# Mutating a minibinder against RecX

The target is the bacterial regulatory protein RecX.

Target sequence: MLDDCEASGFINDKRYAELLVRSNIARGHGPIRIRQAIAQKGLTKDCIEAALIATDYDWFELAKAKAKAKAIKKYGVPKVTEVKGSQSRELIAKEKAKRVRFLLSQGFSYEQVIYALDYDPLEDNDD

Starting binder: MSEIERRIERQLRAKGYTDERTIRKAIEQFREVLEDMAEDGEDSVNFDDFSEEELSEYLDAIILLVLA

Structure prediction before any mutation:
């Protein structure tokens, strides 16, 4: 009670936007979804961007953590390192596509998703 | 075709992806995102509220799925 005496009547847009950023981070949301959530509260784009800068989250590491948590929830602790044959390549590509779609649905950007999945379209050495 | 799907097509053409099959596959991947969210019980995202810049970032990732 006593530590909240100034909070009863005072929350400016800056503090409110920062609170919304932190709340959405706790729910596992990426910056695209967070911007939409804050914009729906009527806050300006400048206020939203200032809040994202001030809270200083590493979106790339958050996307990676989200991908890892989803994999553990769905498959348990990851222990599978190999798959077989050409059928296995198709299964790997299908799983990567599902992971990309999942992270996009959580509001992470293209660059964040690529980083999170350790995905490089040029990695297969097609020079 | 819905308004969001028209926006998707417009942006893909502006990015240089003018092949009709590529555009249709990208729209299909977009629809699969919606199905994945509903299937996994995740909170829905209203893509109609995406700015053009946000949609552009989303489409960059989607096109990788199409060209794979």
């Amino acid at each position: 009670m006593l530590d909240d005496c100034e909070a009863s009547g005072f929350i400016n847009d800056k503090r409110y936007a920062e609170l919304l950023v932190r709340s959405n981070i706790a729910r596992g949301h990426g910056p695209i979804r967070i911007r939409q959530a804050i914009a729906q509260k009527g806050l300006t784009k400048d206020c939203i961007e200032a809040a994202l800068i001030a809270t200083d989250y590493d979106w790339f590491e958050l996307a990676k953590a989200k991908a890892k948590a989803k994999a553990i929830k769905k498959y348990g602790v990851p222990k599978v390192t190999e798959v077989k044959g050409s059928q296995s390549r198709e299964l790997i590509a299908k799983e990567k596509a599902k992971r990309v779609r999942f992270l996009l649905s959580q509001g992470f950007s293209y660059e964040q998703v690529i980083y999170a999945l350790d995905y490089d379209p040029l990695e297969d050495n097609d020079d | 075709m819905s308004e969001i799907e028209r926006r998707i097509e417009r942006q893909l053409r502006a990015k240089g992806y003018t092949d009709e099959r590529t555009i249709r596959k990208a729209i299909e991947q977009f629809r699969e995102v919606l199905e994945d969210m509903a299937e996994d019980g995740e909170d829905s995202v209203n893509f109609d509220d995406f700015s053009e810049e946000e949609l552009s970032e989303y489409l960059d990732a989607i096109i990788l799925l199409v060209l794979a």

All structures here, and all verdicts on whether a mutation helps, harms or leaves binding alone, are computed rather than measured.

## 1. D40G/I62E

What does D40G/I62E, in binder helices 2 and 3, do? Predicted affinity is lower. Neither design docks reliably, so contacts cannot say why, although glycine generally destabilizes helices. The starting design remains the template, on which the next variant is built.

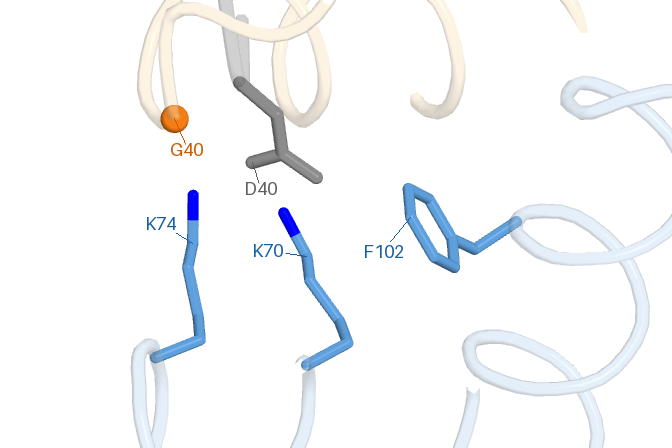
D40G near RecX Lys70, Lys74 and Phe102, with the old side chain gray, the new one orange and target residues blue. The close-ups each come from a single predicted structure, whose polar contacts are dashed; the description keeps to bonds found in a majority of the models.

## 2. E54Q

Does removing a helix 3 charge with E54Q matter? The variant ranks about the same. Its placement on RecX is still uncertain, and the template keeps Glu54.

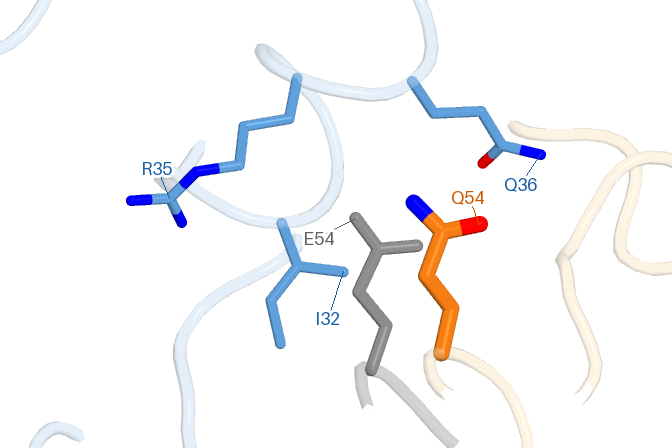
E54Q beside RecX Ile32, Arg35 and Gln36.

## 3. F50L/L65R

How does F50L/L65R fare? It ranks lower and is dropped. A loop loses an aromatic ring and helix 3 trades a hydrophobic residue for a charge, but there is no trustworthy complex to interpret.

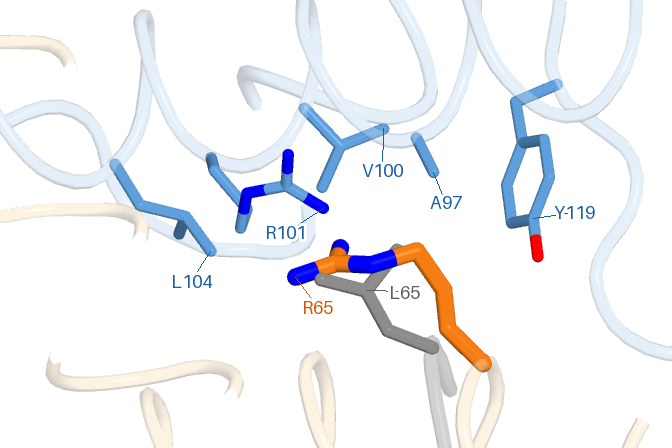
L65R near RecX Ala97, Val100 and Arg101.

## 4. E54D

What if E54D shortens the acid in helix 3? Predicted affinity is higher, and this becomes the template. The binder now adopts a definite pose, with Asp54 resting against RecX Ile32 and forming a salt bridge to RecX Arg35. Since glutamate and glutamine performed alike, the shorter reach probably matters.

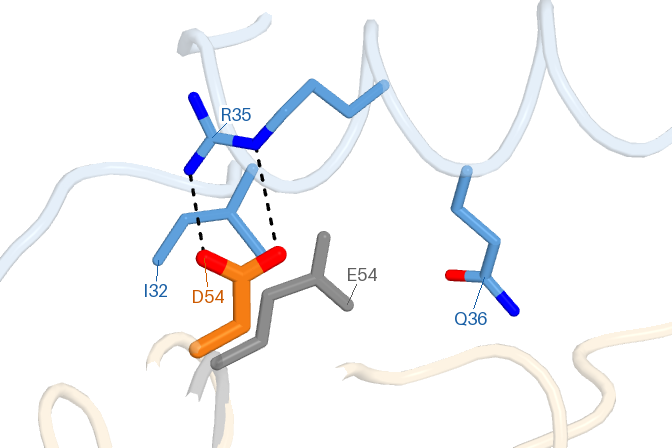
E54D beside RecX Ile32, Arg35 and Gln36.

## 5. Q29E/D60S

What comes of Q29E/D60S, in helices 2 and 3? Predicted affinity is essentially unchanged, and the template stays. Position 29 exchanges its hydrogen bond to RecX Arg101 for a salt bridge, while Ser60 lies against RecX Tyr110 as aspartate did. Binder Leu65 loses contact with that arginine, so gains and losses may cancel.

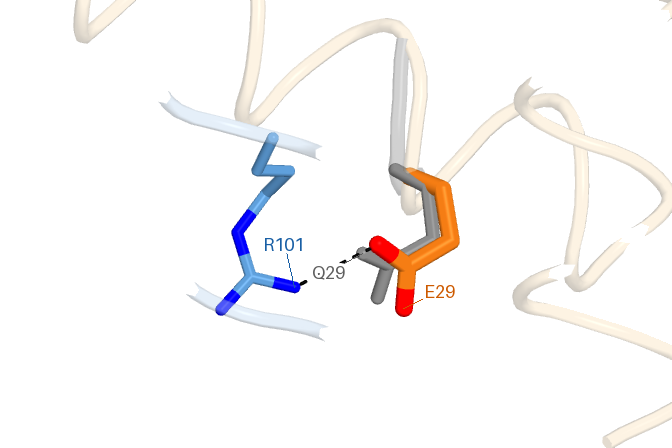
Q29E beside RecX Arg101.

## 6. S44G/Y58N

How does S44G/Y58N compare? It is expected to be a weaker binder and is set aside. In the template, loop residue Ser44 makes a backbone hydrogen bond with RecX Gln40, and Tyr58 in helix 3 covers RecX Ile32 and Leu104, hydrogen bonding to the latter's backbone. The variant has no dependable pose, perhaps because small, polar asparagine suits that hydrophobic patch poorly.

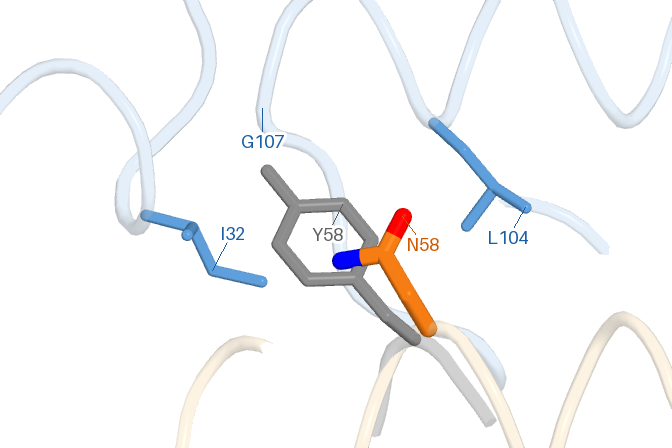
Y58N near RecX Ile32, Leu104 and Gly107.

## 7. E32K/D40Y

What happens when E32K/D40Y replaces two helix 2 acids? The variant ranks lower and is discarded. Binder Glu32 and Asp40 had formed salt bridges with RecX Arg101 and Arg33, respectively. Docking is now uncertain, plausibly because both pairs are gone and lysine brings a repelling charge.

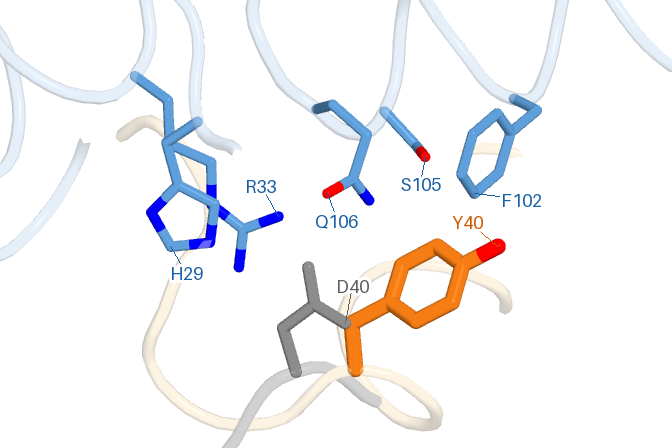
D40Y overlaid on the template's pose, near RecX His29, Arg33 and Gln106.

## 8. F47W/F50E

What about the loop mutations F47W/F50E? Predicted affinity is far lower, so both phenylalanines stay. Binder Phe47 had no consistent target contact, whereas Phe50 leaned on RecX Gln36. Replacing that ring with a charge may be why the variant fails to settle, though the larger tryptophan could contribute.

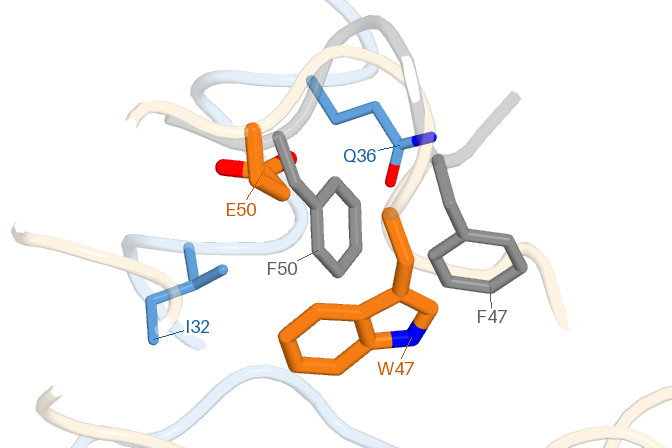
F47W/F50E overlaid on the template's pose, near RecX Ile32 and Gln36.

## 9. S44L/F50Q

How does the same loop take S44L/F50Q? The variant ranks far lower and is dropped. The contacts of Ser44 with RecX Gln40 and Phe50 with RecX Gln36 give way to an unresolved pose. Every variant lacking Phe50 has fared worse, suggesting that the ring matters, although none changes it alone.

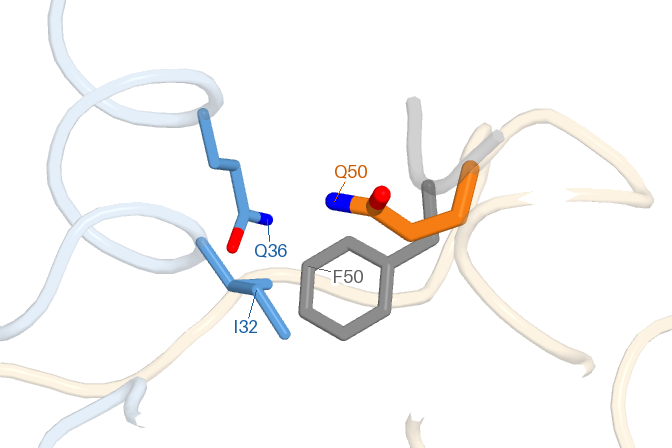
F50Q overlaid on the template's pose, near RecX Ile32 and Gln36.

## 10. M37E/E42D

What is the effect of M37E/E42D? A weaker binder is expected, and the template stands. Met37 in helix 2 had touched RecX Arg33 and Ser105, with a backbone hydrogen bond to the former, while loop residue Glu42 paired with RecX Arg27. Lost hydrophobic packing or a shorter acid could explain why the variant cannot be placed reliably.

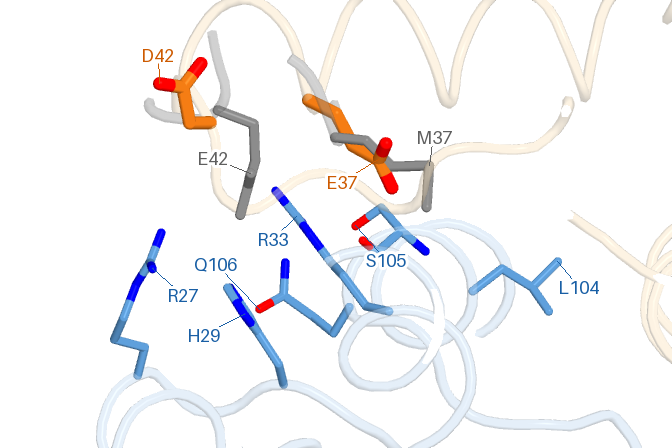
M37E/E42D overlaid on the template's pose, near RecX Arg27, Arg33 and Ser105.

## 11. E32L/E42M

What if E32L/E42M makes two acidic positions hydrophobic? Predicted affinity is higher, and both mutations are carried forward. The salt bridges to RecX Arg101 and Arg27 disappear. Leu32 finds no steady partner, but Met42 lies against RecX Arg33 and Gln36, which gain backbone hydrogen bonds from binder Asp40 and Asp49, respectively. A closer fit around the loop seems to outweigh the lost charge pairs.

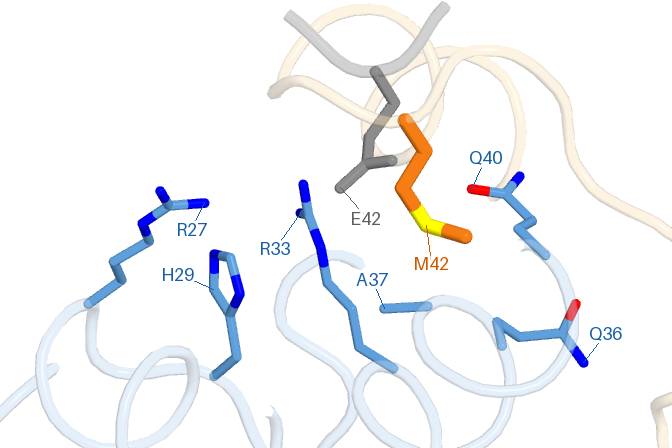
E42M among RecX Arg27, Arg33 and Gln36.

## 12. D49A/Y58I

Where does D49A/Y58I land? It ranks higher and becomes the template. Loop residue Asp49 had bonded to RecX Gln36 and touched RecX Ala39; alanine only grazes them. Ile58 retains contact with RecX Ile32 but lacks tyrosine's hydrogen bond, suggesting that hydrophobic bulk suffices here. Binder Leu32 now reaches RecX Arg101 and Phe50 reaches RecX Ile32, while Met37 lets go of RecX Arg33.

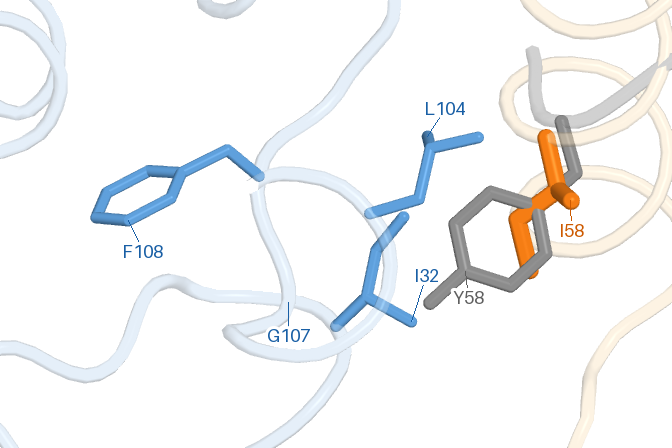
Y58I near RecX Ile32, Leu104 and Phe108.

## 13. Q29E/D36I

Does Q29E/D36I, in helix 2, change the picture? Predicted affinity is lower, so neither is kept. Glu29 again forms a salt bridge with RecX Arg101, and Ile36 presses on RecX Arg101 and Ser105, which aspartate only brushed. However, binder Val33 loses its contact with that arginine. Q29E was tolerated in variant 5, making D36I the likelier cause.

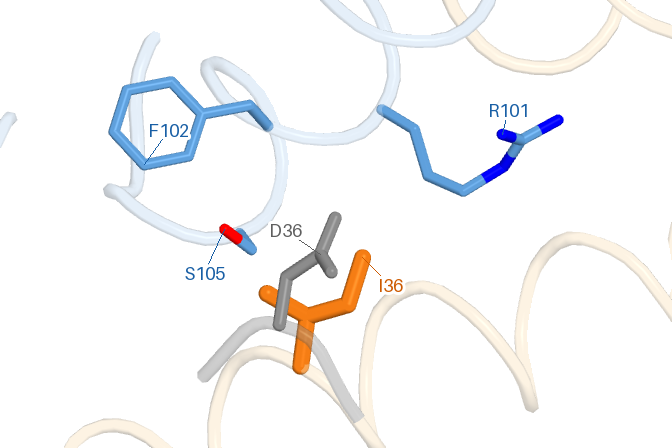
D36I beside RecX Arg101, Phe102 and Ser105.

## 14. D36Y/A49G

And D36Y/A49G? It is expected to be a weaker binder, leaving the template unchanged. Tyr36 turns glancing contacts with RecX Phe102 and Ser105 into packing, while Gly49 loses alanine's light touch on RecX Ala39. Bulk at binder position 36 may be unwelcome, or glycine may loosen the loop.

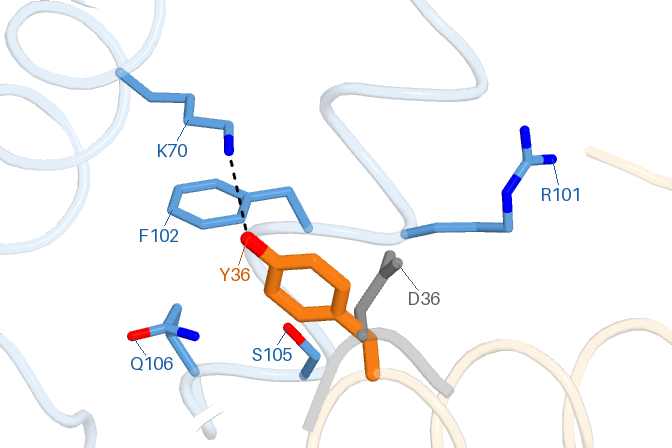
D36Y near RecX Arg101, Phe102 and Ser105.

## 15. L32V/A49E

What follows from L32V/A49E? The variant ranks lower and is not retained. Val32 still meets RecX Arg101, and Glu49 skims RecX Gln36 and Ala39 as alanine did. Binder Met42 gains contact with RecX Ala37, but Val33 again separates from RecX Arg101, a possible reason for the decline.

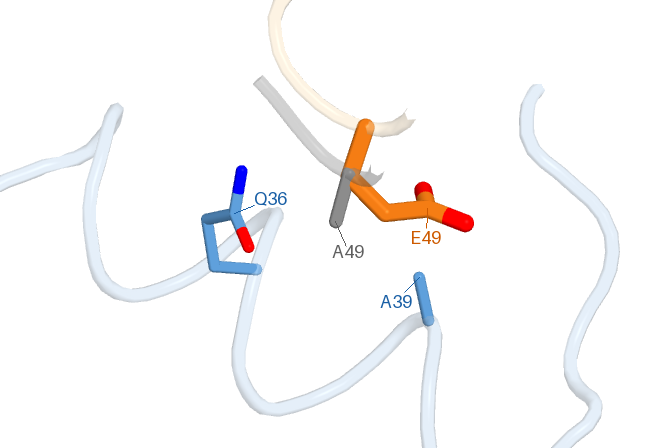
A49E beside RecX Gln36 and Ala39.

## 16. D36E/L65I

Do the conservative mutations D36E/L65I make a difference? The variant is expected to be a stronger binder and becomes the template. Glu36 remains at the fringe of RecX Arg101, Phe102 and Ser105, and Ile65 in helix 3 sits against RecX Ala97 and Val100 as leucine did. These unchanged contacts do not explain the gain.

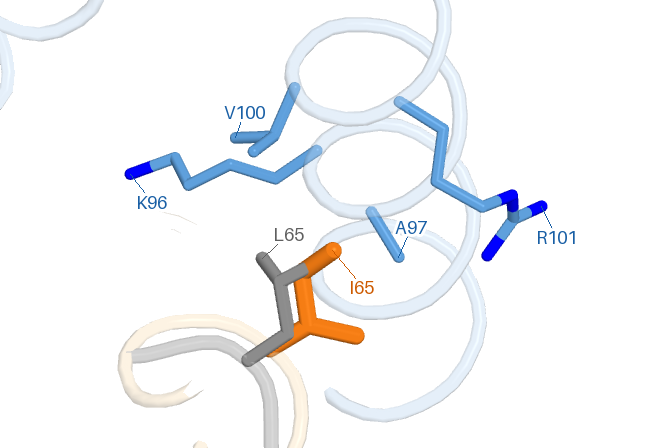
L65I near RecX Ala97, Val100 and Arg101.

## 17. V33L/I58M

What if V33L/I58M lengthens side chains in helices 2 and 3? Predicted affinity is far lower. Position 33 still meets RecX Arg101, Leu104 and Ser105, and position 58 meets RecX Ile32 and Leu104 in both designs. Binder Asp40 gains a hydrogen bond to RecX His29 and Ile65 reaches RecX Arg101, but Gln29 and Leu32 lose that arginine, and Met37 loses RecX Ser105. The longer side chains may push their neighbors out of place.

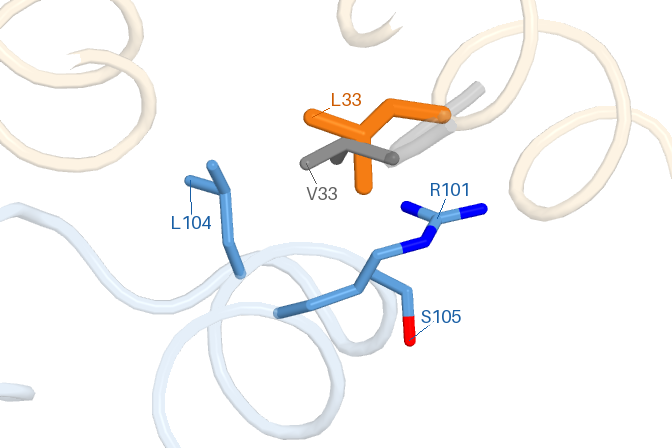
V33L beside RecX Arg101, Leu104 and Ser105.

## What RecX wants from a binder

The best design is variant 16, which carries E32L/D36E/E42M/D49A/E54D/Y58I/L65I. It ranks far higher than the start and has a confidently predicted interface.

Final binder: MSEIERRIERQLRAKGYTDERTIRKAIEQFRLVLEEMAEDGMDSVNFDAFSEEDLSEILDAIILIVLA

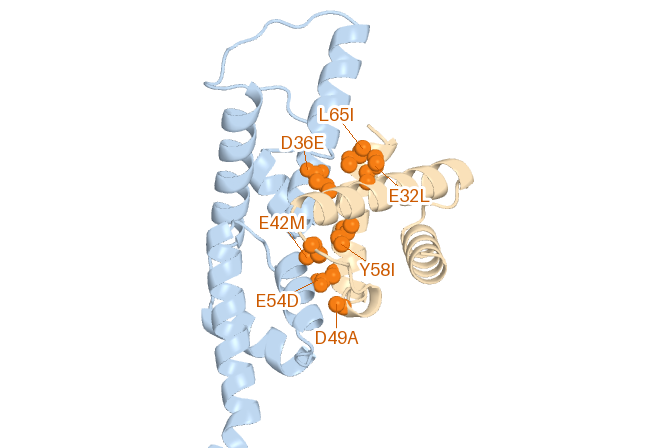
The final complex, with RecX pale blue, the binder pale orange and side chains that differ from the start as orange spheres.

The predictions favor a compact hydrophobic center, with binder Val33, Ile58 and Ala61 around RecX Leu104, and Phe50 joining Ile58 on RecX Ile32. Nonpolar side chains extend this surface: Leu32 on RecX Arg101, Met37 on RecX Ser105, Met42 on RecX Arg33, Leu64 on RecX Tyr110, Ile114, Tyr119 and Pro121, and Ile65 on RecX Ala97 and Val100.

They also favor short acids facing two arginines, Asp54 at RecX Arg35 and Asp40 at RecX Arg33, along with a polar residue at binder position 29 for RecX Arg101. Only E54D is shown to help on its own.

Judging from paired mutations, the predictions disfavor replacing binder Phe50 or Asp40, putting polar residues at 37 or 58, lengthening 33 and 58 together, and adding hydrophobic bulk at 36.